# Mutations in a minibinder directed at an RNase H type-1 domain

The binder covers a largely polar surface of loops and helical segments, where acidic and basic side chains surround an exposed tyrosine and leucine. This surface belongs to an RNase H type-1 domain-containing protein from unclassified Candidatus Omnitrophota. All structures and binding effects described here are computed predictions, and none has been measured.

Target sequence: MFFVRHYFSLFTFFLIHIKLTRAMKFKMYTDGGARGNPGPAAVGVLICNEDNEGLHEYAETIGEATNNIAEYRAFLAGLEQAGQLAVKLGARASETELECFLDSELVVRQLQGKYKIKNYQLQKLYDQAKTAEREFAAISYTHLRREANGMRLADQLVNHALDTAERKSRR

Starting minibinder, 67 residues: MRPGRFSSQEEEYQYYKQAAVNYAKGGGGDPEDLRFLRRRARALRRAARRDPDLAYRVDQLEDMANQ

In the starting model, the binder's first helix and the following loop face target Glu105, Tyr115, Lys116 and Lys118. Its third helix and terminal residue extend from target Arg145, past Asp103 and Leu106, to Asn119. Mutations are always in the binder, and residues numbered above 100 are always the target's.

## K25Y and N66T

Binder Lys25 rests against target Tyr115, while binder Asn66 only grazes target Asn68. With K25Y and N66T, the modelled complex seems far more loosely bound than the starting one. The mutant cannot be placed reliably on the target, and the two mutations' contributions cannot be separated.

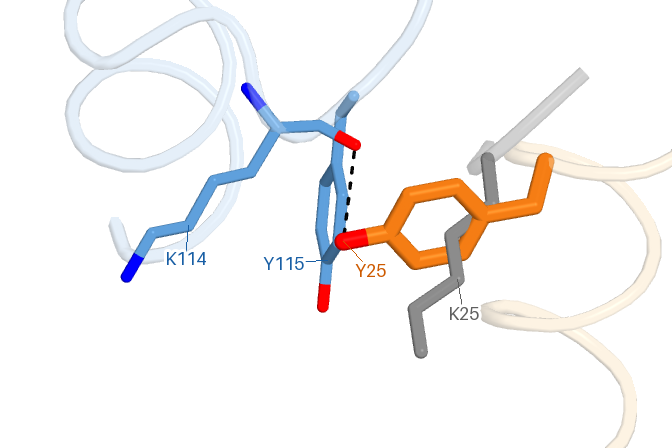
K25Y beside target Lys114 and Tyr115, with the old side chain in gray, the new one in orange and target residues in blue. Only one of the repeated predictions is pictured each time, with dashes for its possible hydrogen bonds; the text counts only contacts that most of the models share.

## K17L

Lys17, in the binder's first helix, forms a salt bridge with target Glu105. The predicted affinity of the K17L mutant, set against the starting design, comes out far behind. No dependable binding geometry emerges, plausibly because leucine offers the carboxylate neither a charge nor a hydrogen bond.

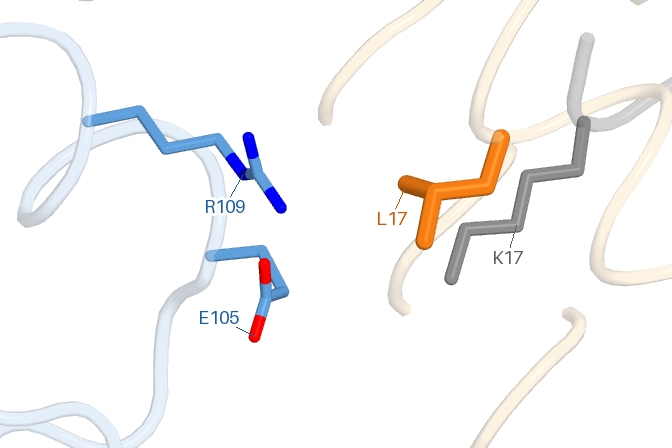
K17L with target Glu105 and Arg109.

## K17H, Y23M and K25E

Binder Lys17 pairs with Glu105, Lys25 leans on Tyr115, and Tyr23 lies against Lys118, hydrogen bonding to it through its own backbone. The predicted effect of K17H, Y23M and K25E on binding is detrimental. His17 hydrogen bonds to Glu105 and Glu25 still touches Tyr115, but Met23 has no lasting contact, and binder Gln67 loses its bond to Asn119. Retaining a polar partner for Glu105 may limit the damage.

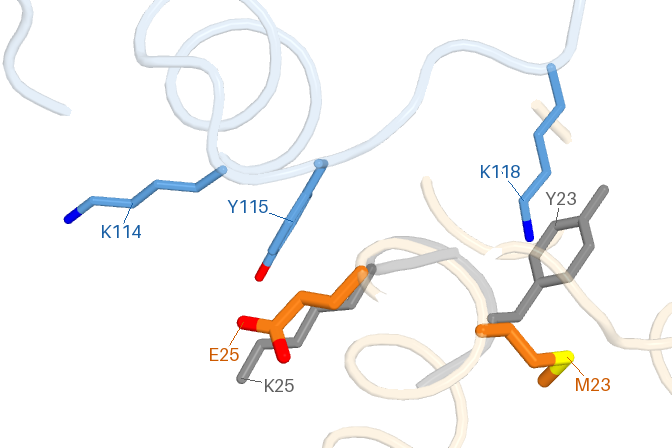
K25E and Y23M with target Lys114, Tyr115 and Lys118.

## K17A, Q60L and M64Y

Three binder residues converge on Glu105: Lys17 pairs with its charge, Gln60 bonds to its backbone and that of Asp103, and Met64 touches it along with Leu106 and Tyr115. The mutant carrying K17A, Q60L and M64Y is predicted to bind much less strongly than the starting design. Its placement is uncertain. Lost polar contacts and crowding by tyrosine could both contribute.

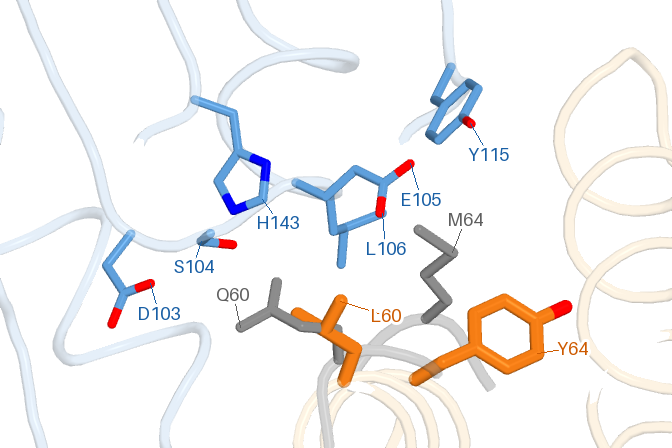
M64Y and Q60L laid onto the earlier design's pose, near target Asp103, Glu105, Leu106 and Tyr115.

## K17P

Proline replaces binder Lys17, the salt-bridge partner of Glu105. With K17P, the computed complex seems much more loosely bound, and has no well-defined arrangement. Besides removing the charge, proline lacks a backbone amide hydrogen and may distort the first helix.

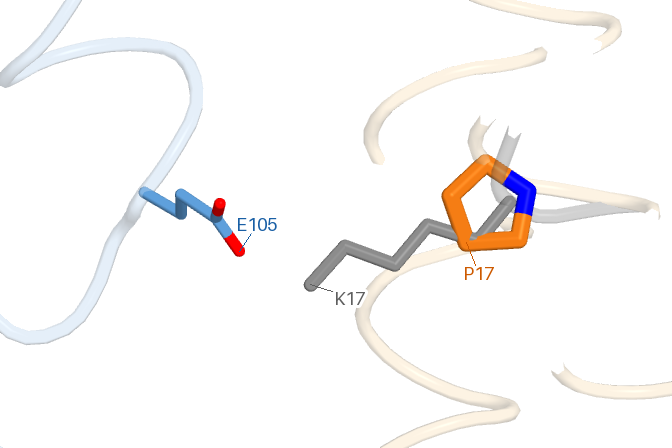
K17P laid onto the earlier design's pose, beside target Glu105.

## Q67L

The binder's terminal Gln67 lies against Leu106 and Lys118. It hydrogen bonds to Gln110 and the Lys118 backbone, and through its own backbone to Asn119. In predicted affinity, the Q67L mutant falls far behind the starting design. It finds no convincing position, probably because leucine, though similar in size, cannot reproduce the amide's hydrogen bonds.

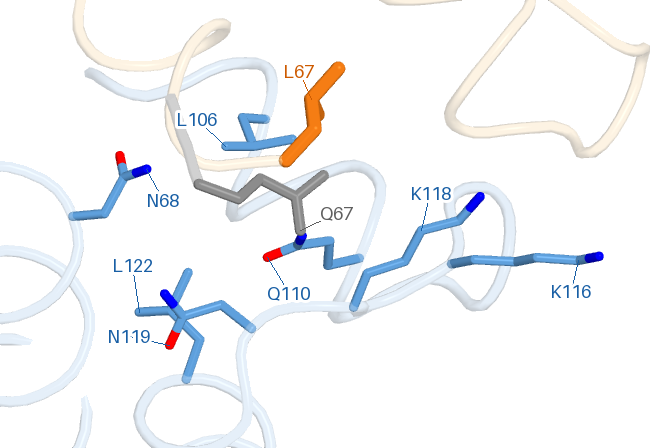
Q67L among target Leu106, Gln110, Lys118 and Asn119.

## K25H

Binder Lys25, which lies against Tyr115, is here changed alone. The computed effect of K25H on binding is strongly detrimental. His25 still touches Tyr115, so the contacts do not explain the loss.

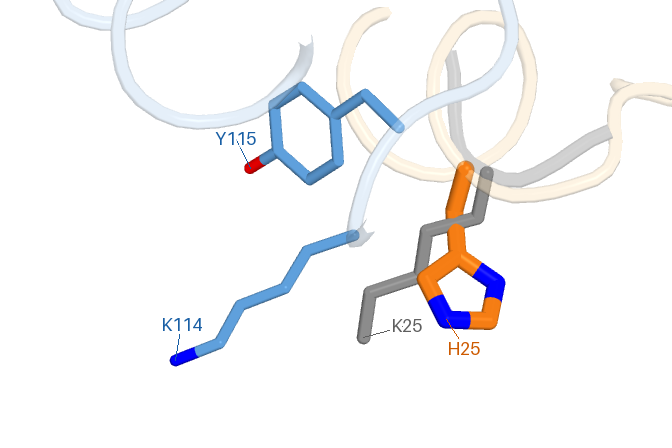
K25H with target Lys114 and Tyr115.

## Y56A

Tyr56, in the binder's third helix, hydrogen bonds to Asp103 and His143 and sits against Asp103 and Arg145. The Y56A mutant is expected to bind far less strongly than the starting design. No trustworthy complex results, presumably because a methyl group replaces neither the ring's surface nor its hydroxyl.

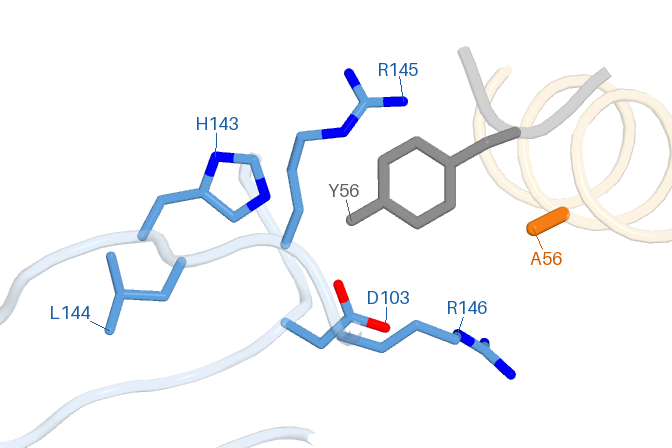
Y56A with target Asp103, His143 and Arg145.

## V58I

Val58, also in the binder's third helix, makes no persistent contact with the target. With V58I, the modelled complex seems more tightly bound, and this mutant becomes the best design so far. Ile58 does not engage the target either, so contacts leave the gain unexplained. The extra methylene may improve packing within the binder.

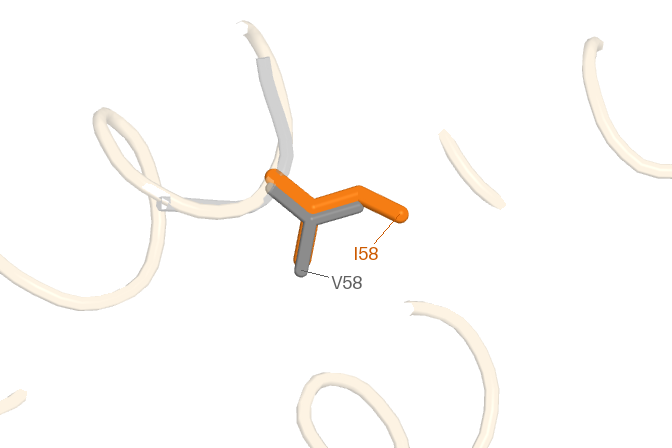
V58I, with no target residue close enough to be drawn.

## V21Q and K25R

Binder Val21 and Lys25 both rest on Tyr115. The predicted affinity of the mutant with V21Q and K25R, set against the V58I design, comes out far behind. Arg25 stays on Tyr115 and Gln21 hydrogen bonds to Glu105, but binder Lys17 loses its salt bridge. That loss may be the cost, although it cannot be assigned to either mutation.

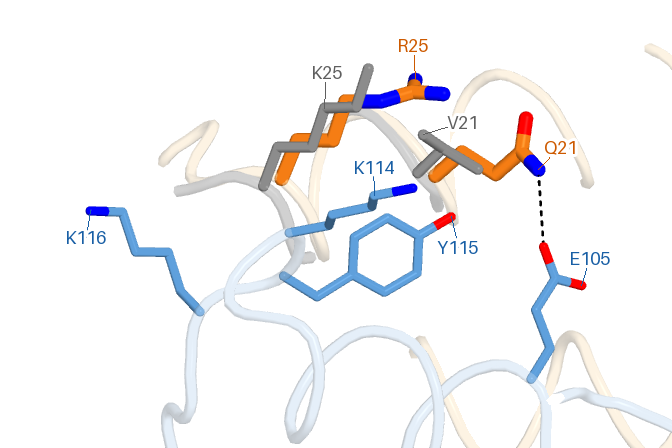
K25R and V21Q with target Glu105, Lys114, Tyr115 and Lys116.

## V21Q, A24N and Q60H

Binder Val21 and Ala24 touch Tyr115, Ala24 shares a backbone hydrogen bond with Lys116, and Gln60 bonds to the backbone of Asp103 and Glu105. The predicted effect of V21Q, A24N and Q60H is severely detrimental. The binding mode is unresolved. One possibility is that a rigid histidine cannot reach the backbone groups that glutamine does.

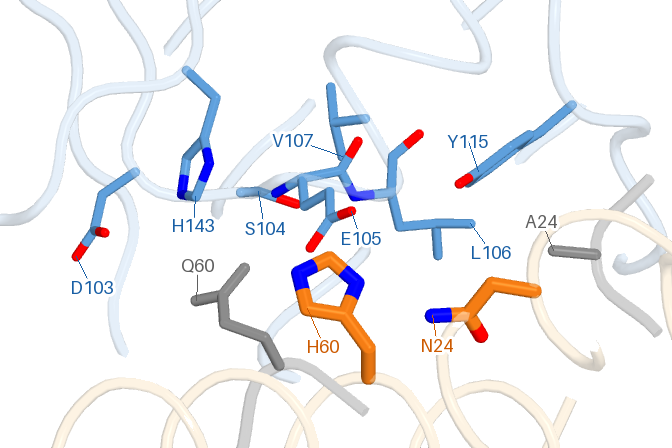
Q60H and A24N laid onto the earlier design's pose, near target Asp103, Glu105 and Tyr115.

## Q60H and E62L

Binder Gln60 holds the target backbone at Asp103 and Glu105, whereas Glu62 has no regular partner on the target. The mutant with Q60H and E62L is computed to bind much less strongly than the best design so far. It too lacks a reliable placement. Q60H is common to this mutant and the previous one, making it the likelier cause, though it is not tested alone.

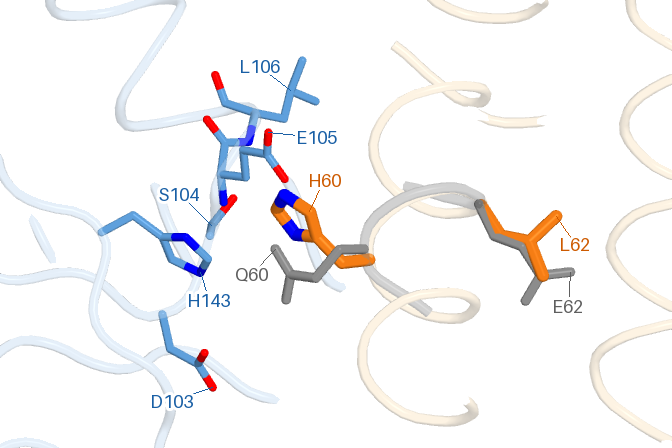
Q60H and E62L laid onto the earlier design's pose, near target Asp103, Ser104 and Glu105.

## P3R, G26V and A65L

Binder Pro3, near the amino terminus, and Ala65, in the third helix, make no sustained target contact, while the loop residue Gly26 brushes Lys116 and Lys118. With P3R, G26V and A65L, the predicted complex seems more tightly bound, and all three are carried forward with V58I.

Val26 only skims Lys116, and Arg3 and Leu65 stay out of the interface. Binder Gln67 gains contact with Leu122 but loses its bond to Gln110, and binder Tyr23 releases Lys118. These exchanges do not clearly explain the gain, which may reflect a change in the binder's own conformation.

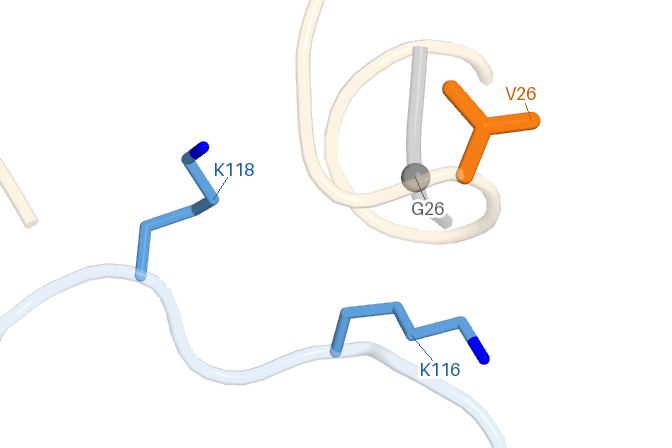
G26V with target Lys116 and Lys118.

## A24Y, K25S and D63N

Binder Ala24 and Lys25 touch Tyr115, with Ala24 also bonded to the Lys116 backbone, and binder Asp63 now hydrogen bonds to target Asn67 and Asn68. The computed affinity of the mutant with A24Y, K25S and D63N comes out far behind the best design so far.

Tyr24 keeps alanine's contacts and adds Lys118, but Ser25 leaves Tyr115 and Asn63 lets go of target Asn67. Elsewhere in the binder, Met64 trades Glu105 for Leu106, Tyr56 loses Arg146, and Gln67 regains Gln110. The losses apparently outweigh the additions.

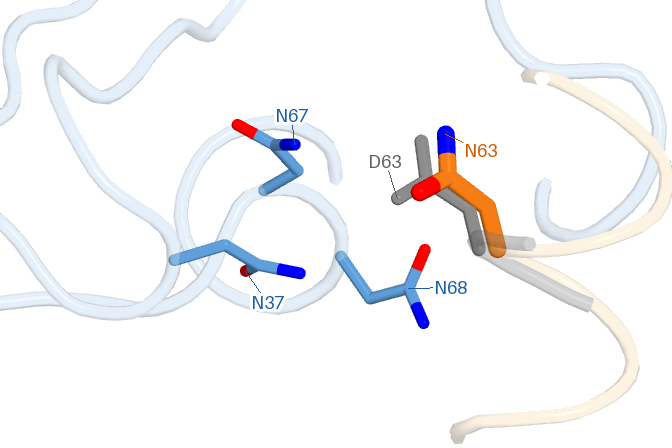
D63N with target Asn37, Asn67 and Asn68.

## G4R, Q9L and D63N

Binder Gly4 and Gln9 have no stable contact with the target, while Asp63 engages target Asn67 and Asn68. The modelled effect of G4R, Q9L and D63N on binding is strongly detrimental, and the interface becomes ill-defined. The recurrence of D63N suggests that the carboxylate matters, although the other mutations could disturb the fold.

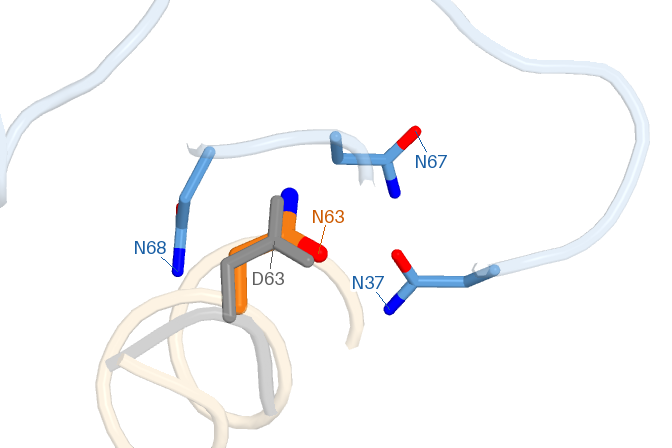
D63N laid onto the earlier design's pose, near target Asn37, Asn67 and Asn68.

## V21Q and A24N

In the binder's first helix, Val21 and Ala24 lie against Tyr115, and Ala24 bonds backbone to backbone with Lys116. The mutant with V21Q and A24N is predicted to bind more strongly than the best design so far, and both mutations are kept.

Gln21 hydrogen bonds to Glu105 while the Lys17 salt bridge survives, and Asn24 preserves alanine's contacts. Binder Tyr23 recovers Lys118 and Val26 gains a backbone bond with Lys114, though Met64 leaves Glu105. An added polar partner for Glu105 and a closer fit to the target loop probably account for the gain. The earlier losses involving V21Q now point toward K25R and Q60H, with the caveat that those mutants lacked P3R, G26V and A65L.

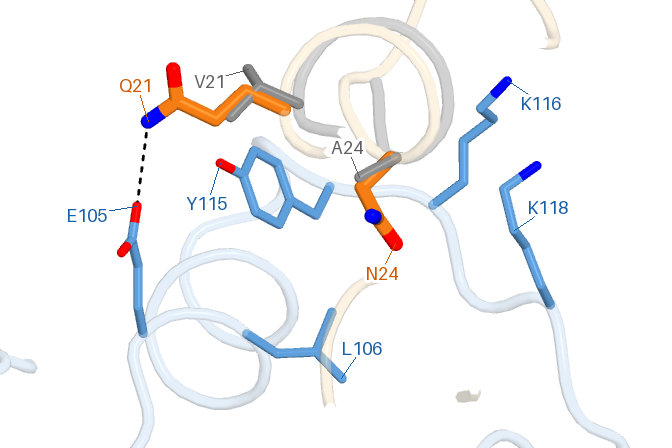
A24N and V21Q with target Glu105, Tyr115, Lys116 and Lys118.

## V26L, D53A and M64Q

Binder Val26 now sits against Lys114 and Tyr115, Asp53 forms a salt bridge with Arg145, and Met64 covers Leu106 and Tyr115. With V26L, D53A and M64Q, the computed complex seems far more loosely bound. No credible geometry is found. Removing a charge pair, making a hydrophobic contact polar and enlarging a loop residue could each be responsible.

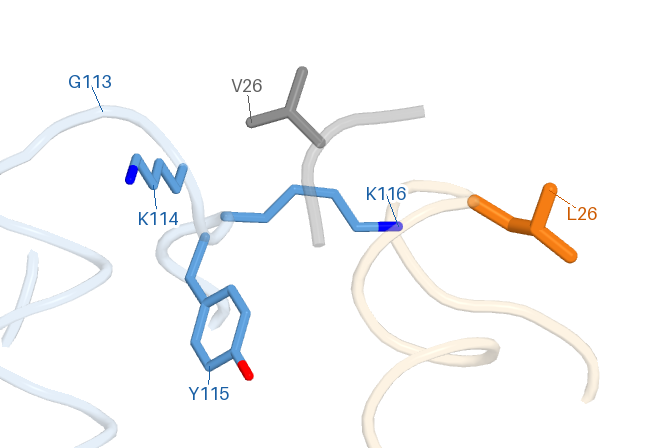
V26L laid onto the earlier design's pose, near target Gly113, Lys114, Tyr115 and Lys116.

## D63E

Binder Asp63 rests against target Asn68 and hydrogen bonds to it through its own backbone. The predicted affinity of the D63E mutant, set against the best design so far, comes out far behind. Its position on the target is doubtful. Since the charge is unchanged, the longer side chain probably fits poorly.

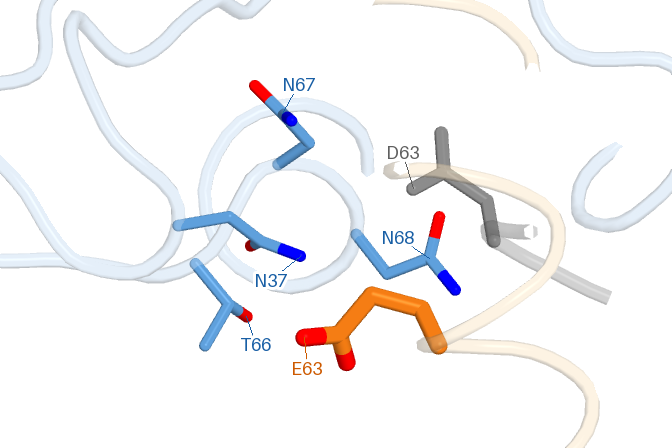
D63E with target Asn37, Thr66, Asn67 and Asn68.

## N24Y and D63N

Binder Asn24 contacts Tyr115 and the Lys116 backbone, and binder Asp63 contacts target Asn68. The expected effect of N24Y and D63N on binding is heavily detrimental, with no settled binding mode. Tyrosine may crowd the target loop, but every mutant altering Asp63 also fares badly, suggesting that both its length and its charge count.

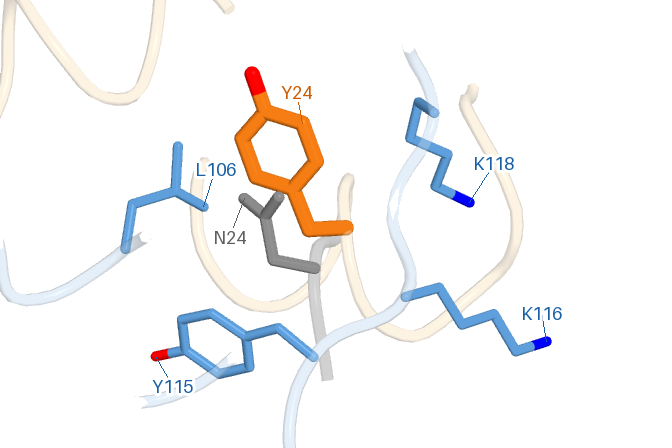
N24Y with target Leu106, Tyr115, Lys116 and Lys118.

## The design with P3R, V21Q, A24N, G26V, V58I and A65L

The best design overall carries these six mutations. It is predicted to bind far more strongly than the starting design, through a confidently modelled interface.

Final sequence: MRRGRFSSQEEEYQYYKQAAQNYNKVGGGDPEDLRFLRRRARALRRAARRDPDLAYRIDQLEDMLNQ

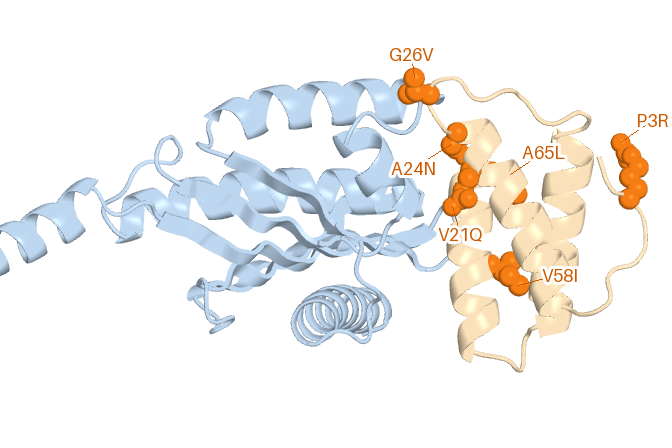
The final complex, with the target in pale blue, the binder in pale orange and side chains that differ from the start as orange spheres.

## What the target favors in a binder

The predictions favor polar partners around target Glu105: a lysine at binder position 17 for its charge, a glutamine at 21 for a further hydrogen bond, and a glutamine at 60 for the backbone there and at Asp103. Single mutations support keeping Lys17, the ring and hydroxyl of Tyr56, the short carboxylate of Asp63 and the amide of Gln67. An acid at 53 facing Arg145 and a flexible hydrophobic residue at 64 over Leu106 and Tyr115 also appear suitable, though that evidence comes from combined mutations.

Along the target loop from Lys114 to Lys118, the favored binder presents Tyr23, Asn24, Lys25 and Val26, mixing backbone hydrogen bonds with side-chain packing. Binder Gly28 also bonds to Lys116, and Asp30 forms a salt bridge with Lys118. Away from the interface, isoleucine is preferred to valine at 58.

The predictions argue against placing nonpolar residues where the binder supplies side-chain hydrogen bonds or salt bridges, and against replacing Lys25, Gln60 or Asp63. At positions 25 and 63, even mutants that conserve the charge are predicted to bind much more weakly.